A tryptophan on a strand of MbtH, a protein from Mycobacterium bovis, stood out in the binding site, which also offered phenylalanines, prolines and further tryptophans.

The target sequence was: MSTNPFDDDNGAFFVLVNDEDQHSLWPVFADIPAGWRVVHGEASRAACLDYVEKNWTDLRPKSLRDAMAED

The starting design, a helical minibinder of 90 residues, was: PKSPLTKKDVAIILAKIQFVRVLRKQPGVSKEEIKKYVKDIKDIYKYLKEVKDSNELDKIIKKDLIDQIKELYEELKDSPYKDVIADLLQ

Modelled complex:
């Protein structure tokens, strides 16, 4: 009986990114949510989380980063 | 207070929020199954209120996640699942 797909070390995952450059760990069996796109995977949970660690360099939402950069 | 959120934490929390949105649109998904994942969101919300946010970046991240959970609550409140989410922000 599966309780939580996000904790399944044997599962296959994507890394998704939205228009705010936010990253998420996504199980491959679920429909891709609107507004998100695949940037990595299909891969292991560990590989996808490593991708997030290496590639998500600024956690601030893009719209906030852009607002703070004015001037 | 709990340790600050990591990138990995945020990536998992964001996904869990979106997963509820995906599940509620799927035909044949039971209210009991959605309640399971809404309960997980409730636990995350309580956890976020305890997360250390002593610097500006941590405050921004914490606020963004809390705001997205509140937004999810408002979406579910206007849906057939409103009874399932009655205590989401408790």
């Amino acid at each position: 009986m599966s309780t939580n797909p996000f904790d399944d070390d044997n599962g296959a995952f994507f890394v998704l990114v939205n228009d705010e450059d936010q990253h998420s760990l996504w199980p491959v069996f679920a429909d891709i949510p609107a507004g998100w796109r695949v940037v990595h995977g299909e891969a292991s949970r560990a590989a996808c989380l490593d991708y997030v660690e290496k590639n998500w360099t600024d956690l601030r939402p893009k719209s906030l980063r852009d607002a703070m950069a004015e001037d | 207070p709990k340790s600050p959120l990591t990138k990995k934490d945020v990536a998992i929390i964001l996904a869990k929020i979106q997963f509820v949105r995906v599940l509620r649109k799927q035909p044949g998904v039971s209210k009991e199954e959605i309640k399971k994942y809404v309960k997980d969101i409730k636990d995350i919300y309580k956890y976020l209120k305890e997360v250390k946010d002593s610097n500006e970046l941590d405050k921004i991240i914490k606020k963004d996640l809390i705001d997205q959970i509140k937004e999810l609550y408002e979406e579910l409140k206007d849906s057939p699942y409103k009874d399932v989410i009655a205590d989401l922000l408790q």

All structures and changes in binding were computed, and none was checked by measurement. Each trial began from the best design so far, the incumbent, and every replacement was in the binder.

## Trial 1: Positions 15 and 78

Under Ala15→Gly and Asp78→Asn, predicted affinity hardly moved, and the incumbent stayed. Ala15, on helix 1, had rested against target Phe6 and Trp26, whereas glycine made a backbone hydrogen bond to target Ser24, perhaps an even trade. Position 78 lay outside the interface.

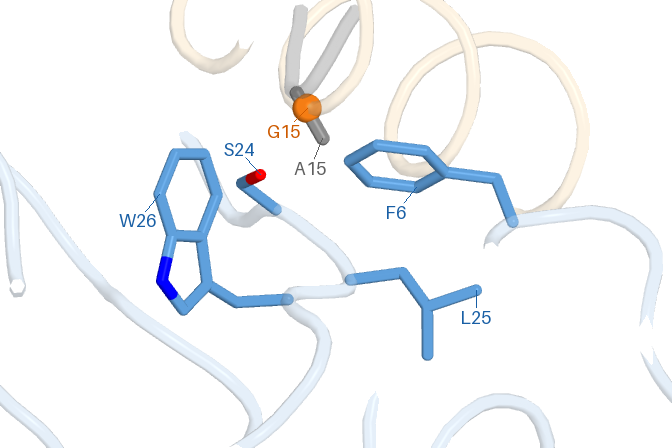
Ala15→Gly beside target Phe6, Ser24 and Trp26, with old side chains gray, new ones orange and target residues blue. In every panel, a dashed line is a polar contact in that particular model; a bond that most other predictions lack is treated as absent in the text.

## Trial 2: Positions 10, 15 and 57

Val10→Phe, Ala15→Met and Leu57→Gly were evaluated together, and the prediction was unfavorable. Phe10 reached target Leu59 and Met15 added target Leu25 and Pro27, but binder Leu14 left target Gln22 and Trp36. Gly57 only grazed target Arg60, where leucine had packed. The added bulk may have unseated helix 1.

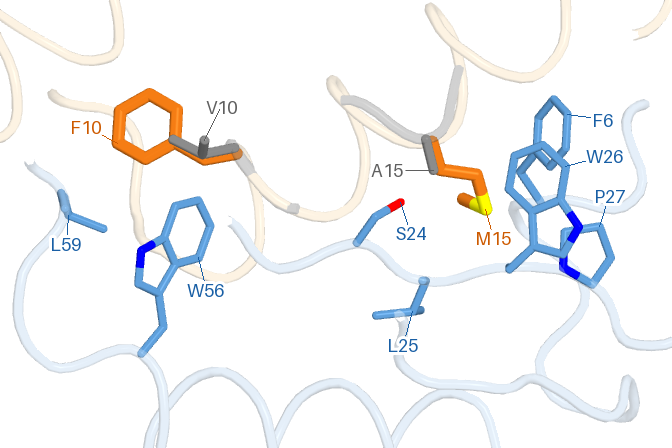
Ala15→Met and Val10→Phe among target Phe6, Trp26, Trp56 and Leu59.

## Trial 3: Positions 19, 22 and 60

For Phe19→Ala, Val22→Pro and Ile60→Asn, the computed change in binding was a large decrease. Phe19 had spanned target Pro5, Phe6, Trp26, Phe29 and Ala30; alanine reached only Phe6 and Trp26. Pro22 lost target Trp26 and Pro33, and Asn60 lost target Arg60. Reduced hydrophobic burial and a proline within helix 1 probably both contributed.

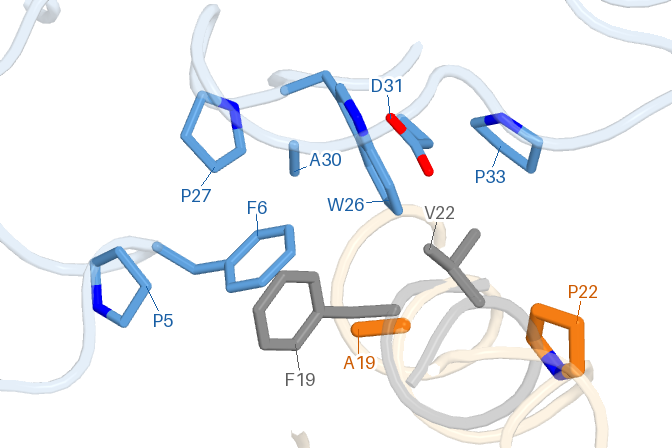
Phe19→Ala and Val22→Pro facing target Phe6, Trp26 and Pro33.

## Trial 4: Positions 15, 32 and 35

Ala15→Gly, Glu32→Lys and Lys35→Arg seemed to help modelled binding, and all were carried forward. Gly15 again bonded to target Ser24, while binder Lys8 and Lys16 formed salt bridges to target Asp50 and Asp7. Those bridges had also appeared in trial 1, and neither helix 2 replacement held a target contact, so the contacts did not explain the different outcome.

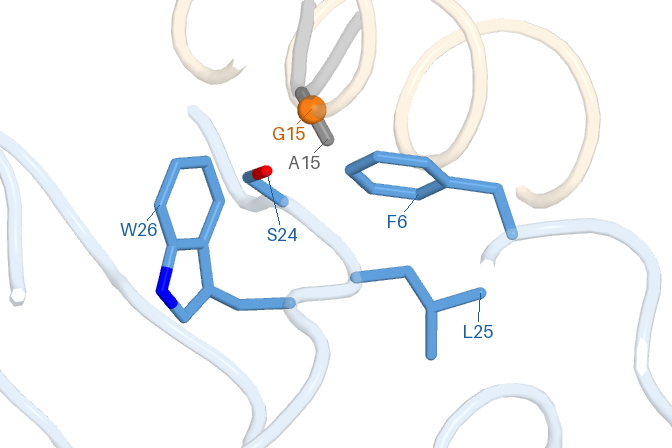
Ala15→Gly near target Ser24, Leu25 and Trp26.

## Trial 5: Positions 7, 16 and 57

Under Lys7→Leu, Lys16→Phe and Leu57→Glu, predicted binding was worse. Leucine could not supply Lys7's hydrogen bonds to the backbone of target Glu53 and Trp56, and Phe16 gave up the bridge to target Asp7. Glu57 bonded to the backbone of target Leu59 but sat near target Asp58. The shift toward negative charge likely suited this acidic surface poorly.

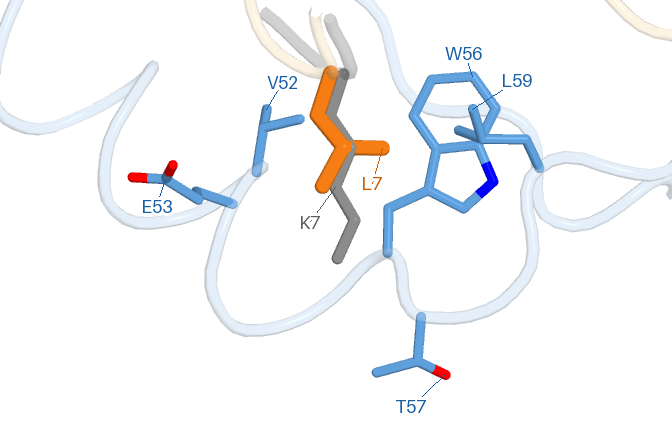
Lys7→Leu against target Glu53, Trp56 and Leu59.

## Trial 6: Positions 2, 24 and 54

The variant with Lys2→Pro, Arg24→Met and Ser54→Val was expected to bind slightly more strongly, and became the incumbent. Neither the two loop positions nor position 24 on helix 1 engaged the target, and binder Gln26 lost a hydrogen bond to target Asp31. The small gain had no evident source at the interface.

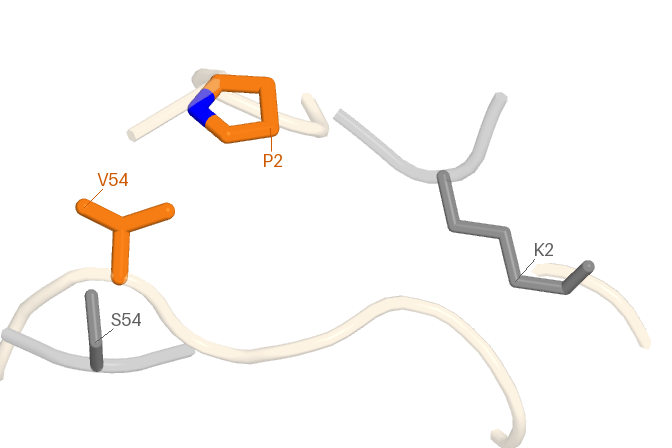
Lys2→Pro and Ser54→Val, with the old binder laid onto the new pose and no target residue nearby.

## Trial 7: Positions 1 and 89

With Pro1→Ser and Leu89→Phe, predicted affinity moved upward, and both were kept. These residues, at the amino terminus and on helix 4, made no lasting target contact before or after, so any effect was presumably indirect.

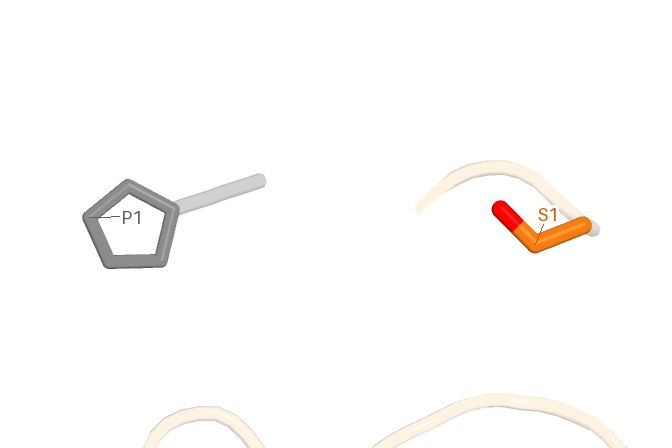
Pro1→Ser, with the old binder overlaid on the new pose and no target residue in range.

## Trial 8: Positions 14, 19 and 61

The computed verdict on Leu14→Tyr, Phe19→Tyr and Ile61→Trp was unfavorable. Tyr14 gained a hydrogen bond to target Gln22, Tyr19 lost target Pro27, and Trp61 stayed on target Leu59. Binder Asp40 also came close to target Asp7. The larger aromatics may have disturbed the fit, though none could be blamed alone.

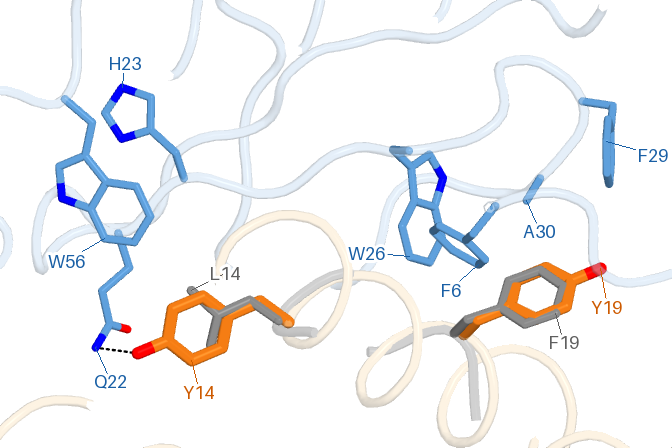
Phe19→Tyr and Leu14→Tyr with target Phe6, Gln22, Trp26 and Trp56.

## Trial 9: Positions 8 and 15

Lys8→Thr with Gly15→Ala gave a decrease in predicted binding. Threonine stayed against target Leu49 but lost the bridge to target Asp50, and alanine exchanged the bond to target Ser24 for its original packing. This fitted a preference for close backbone approach at position 15, but the lost charge could equally have been responsible.

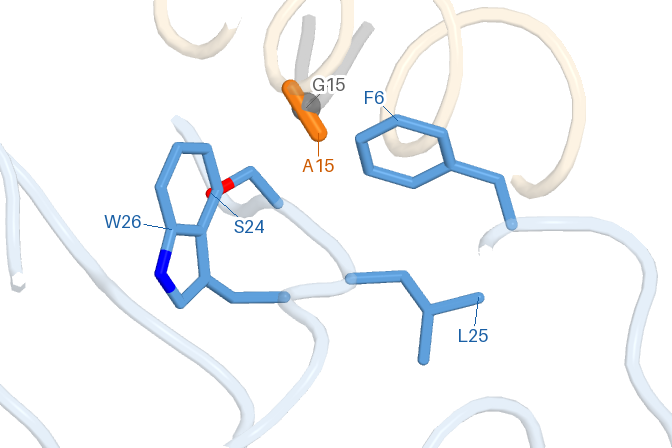
Gly15→Ala beside target Phe6, Ser24 and Trp26.

## Trial 10: Positions 20, 34 and 78

Val20→Ile, Ile34→Met and Asp78→Asn looked neutral for modelled binding and were not kept. Spread over helices 1 to 3, these conservative replacements had no stable partner on the target before or after.

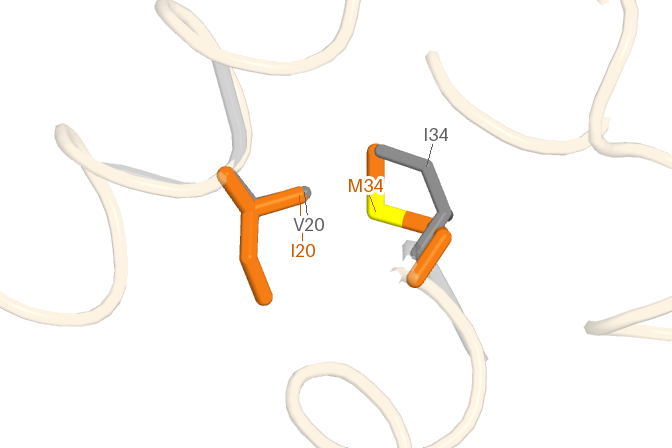
Val20→Ile and Ile34→Met, with no target residue close enough to draw.

## Trial 11: Positions 11, 18 and 36

Under Ala11→Ile, Gln18→Phe and Lys36→Gln, binding was predicted to be worse. Ala11 had nestled against target Ser24 and Val52, bonded backbone to backbone with target Leu25. Isoleucine kept that bond and touched more residues, but binder Ile12 and Leu14 lost packing, which suggested crowding. Phe18 kept glutamine's partners, and Gln36 bonded to target Thr3.

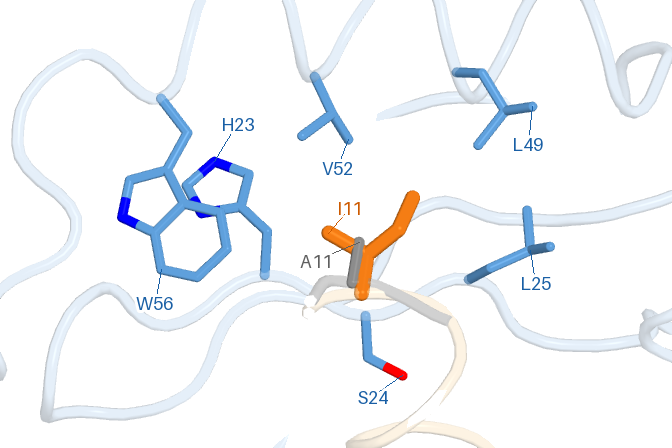
Ala11→Ile among target Ser24, Leu25, Val52 and Trp56.

## Trial 12: Positions 29 and 61

The Val29→Lys and Ile61→Leu variant was expected to bind more weakly than the incumbent. Loop position 29 stayed clear of the target, and Leu61 still met target Leu59. Binder Leu57 lost target Arg60, hinting that altered branching shifted helix 3, but the contacts explained little.

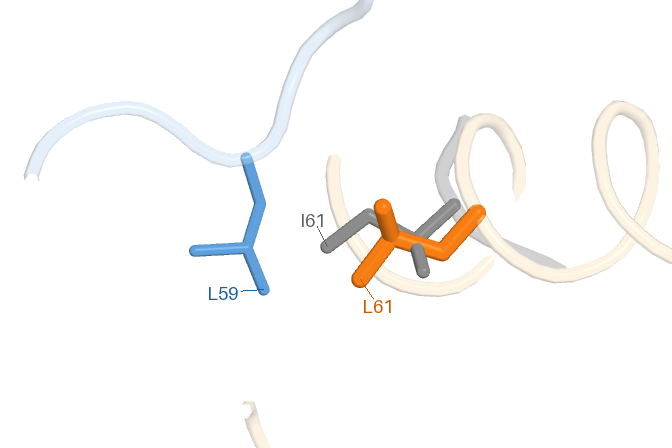
Ile61→Leu against target Leu59.

## Trial 13: Positions 16, 18 and 61

With Lys16→Ser, Gln18→Phe and Ile61→Val, predicted affinity stayed about level, and the incumbent stood. Ser16 lost the bridge to target Asp7, which thus seemed dispensable here. Phe18 lay on target Trp26, Pro33 and Trp36 as glutamine had, and Val61, β-branched like isoleucine, retained target Leu59.

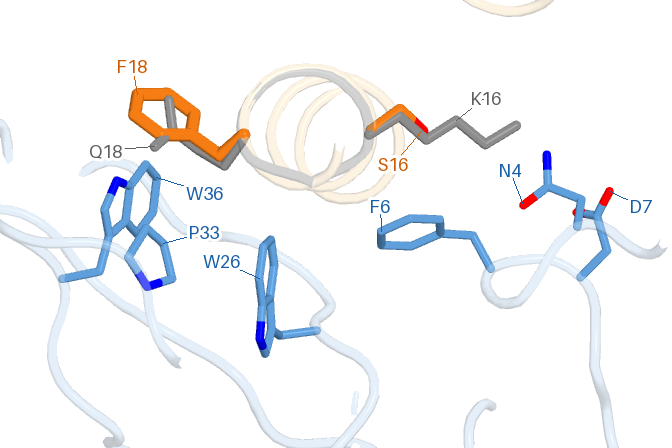
Gln18→Phe and Lys16→Ser near target Asp7, Trp26, Pro33 and Trp36.

## Trial 14: Positions 5, 73 and 80

Leu5→Pro, Tyr73→Phe and Pro80→Glu drew a favorable prediction and were carried forward. None held a target contact in either design. Proline might have stiffened the loop leading into helix 1, but the contacts offered no explanation.

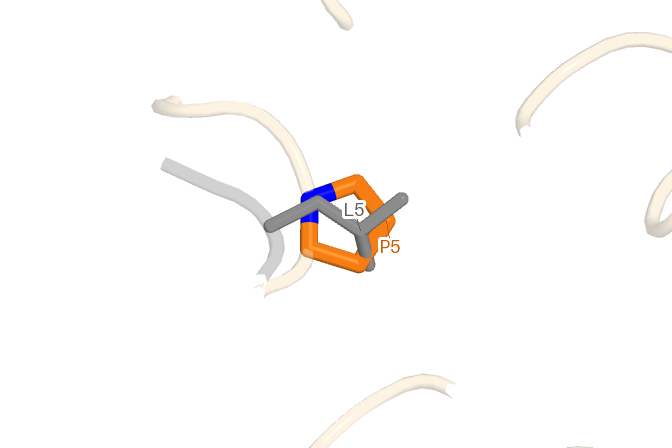
Binder Leu5→Pro, with no target residue nearby.

## Trial 15: Positions 18, 19 and 40

For Gln18→Phe, Phe19→Thr and Asp40→Ile, the computed change was a steep fall in binding. Thr19 no longer reached target Pro5, Phe29 or Ala30, and Phe18 missed target Pro33. Hydrogen bonds from binder positions 40 and 15 to target Asn4 and Ser24 also disappeared. As in trial 3, losing the ring at position 19 was a likely cause.

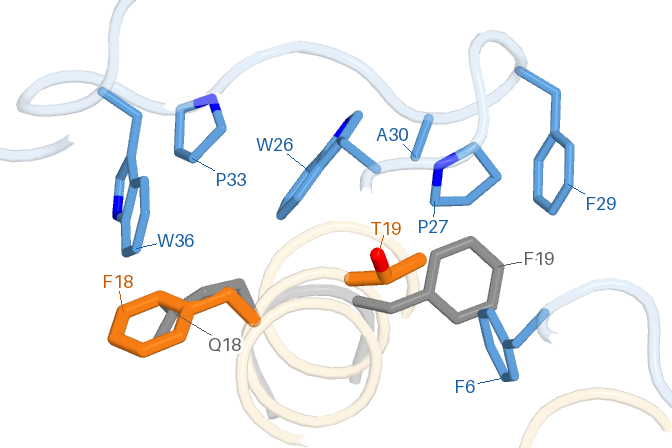
Phe19→Thr and Gln18→Phe facing target Phe6, Trp26, Phe29 and Trp36.

## Trial 16: Positions 11, 61 and 68

Ala11→Leu, Ile61→Trp and Gln68→Tyr seemed to hurt modelled binding badly. Leu11 added target His23 and Trp61 spread to target Gln22 and Trp56, while Tyr68 preserved a bond to that glutamine. Binder Ile12 and Leu14 again lost packing, so the bulkier side chains may have wedged the surfaces apart.

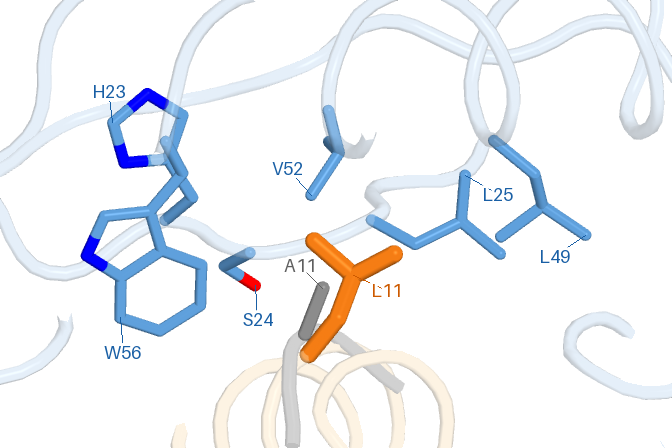
Ala11→Leu beside target His23, Ser24, Leu25 and Val52.

## Trial 17: Positions 7, 12 and 18

Under Lys7→Trp, Ile12→Met and Gln18→Ile, predicted binding was far worse. Trp7 forfeited the bonds to the backbone of target Glu53 and Trp56, Met12 swapped target Leu25 for Arg45, and Ile18 kept the same partners. Together with trial 5, this suggested that lysine's amine mattered, probably by capping carbonyls at the end of the target helix.

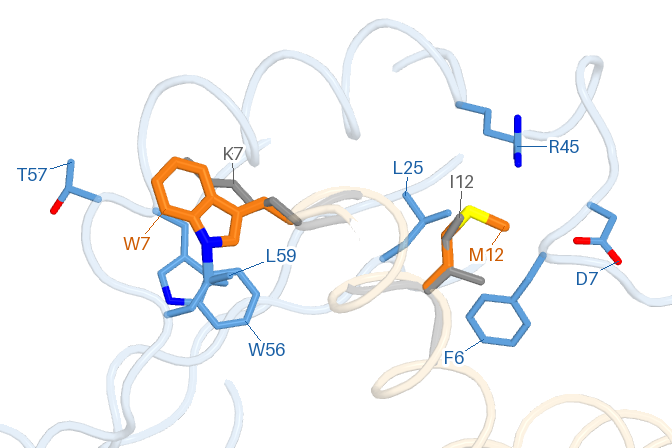
Lys7→Trp and Ile12→Met with target Leu25, Arg45, Trp56 and Leu59.

## Trial 18: Positions 12, 16 and 22

The variant with Ile12→Glu, Lys16→Arg and Val22→Gly was expected to bind on par with the incumbent, which stayed. Glu12 left target Leu25 and Leu49 to pair with target Arg45, though close to target Asp7, which Arg16 bridged. These salt bridges may have offset the lost packing, including that of Val22 on target Trp26 and Pro33.

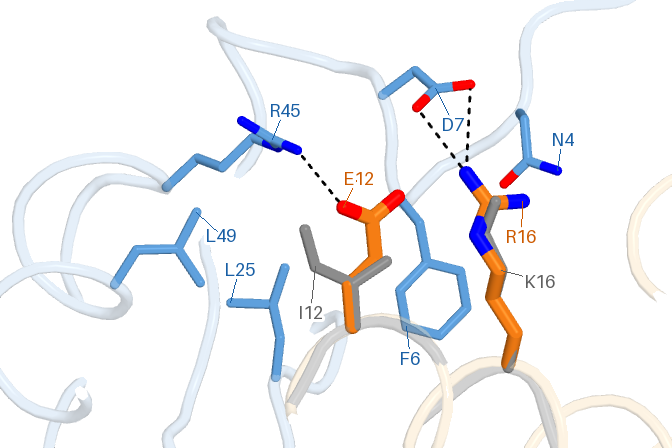
Ile12→Glu and Lys16→Arg near target Phe6, Asp7 and Arg45.

## Trial 19: Positions 12, 16 and 36

Under Ile12→Asn, Lys16→Arg and Lys36→Glu, predicted affinity scarcely moved, and nothing was kept. Asn12 traded hydrophobic contact for a bond to the backbone of target Phe6, Arg16 again bridged to target Asp7, and Glu36 merely brushed target Ser2. Position 12 apparently tolerated polar side chains that found a partner.

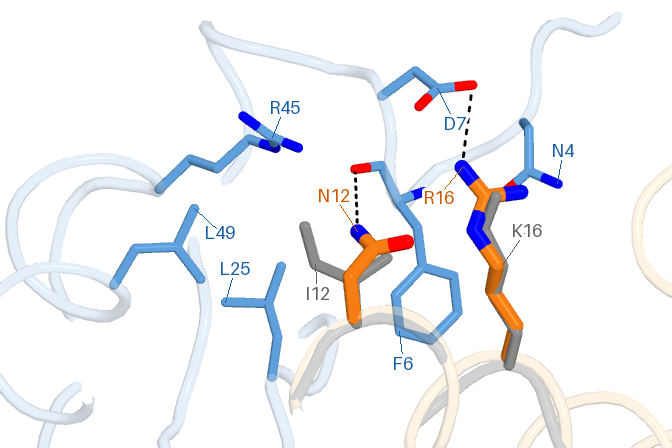
Ile12→Asn and Lys16→Arg beside target Phe6, Asp7 and Leu25.

## The resulting design

The best design came from trial 14 and combined its replacements with those of trials 4, 6 and 7. Its sequence was: SPSPPTKKDVAIILGKIQFVRVLMKQPGVSKKEIRKYVKDIKDIYKYLKEVKDVNELDKIIKKDLIDQIKELFEELKDSEYKDVIADLFQ

It was predicted to bind far better than the start, with a confidently modelled interface. Of its replacements only Gly15 steadily touched the target, so contacts left much of the gain unexplained.

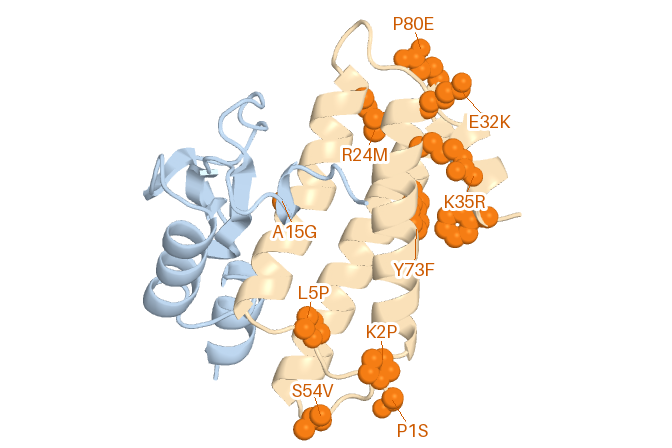
The final complex, with the target pale blue, the binder pale orange and side chains that differ from the start as orange spheres.

## What the target wanted

Although replacements always came in groups, the predictions favored a binder helix lying close along target Ser24 to Trp26. It carried alanine at 11 and glycine at 15 where its backbone bonded to the strand, phenylalanine at 19 across the hydrophobic patch, and lysine at 7 reaching the target backbone. Binder Lys8 by target Asp50, Leu14 on target Trp36 and a β-branched residue at 61 on target Leu59 supported it, while binder positions 12, 16 and 18 were more forgiving.

The predictions disfavored designs that enlarged position 11, shrank 19, replaced Lys7 or put tryptophan at 61. Extra contacts from a larger side chain were a poor guide whenever its neighbors lost theirs.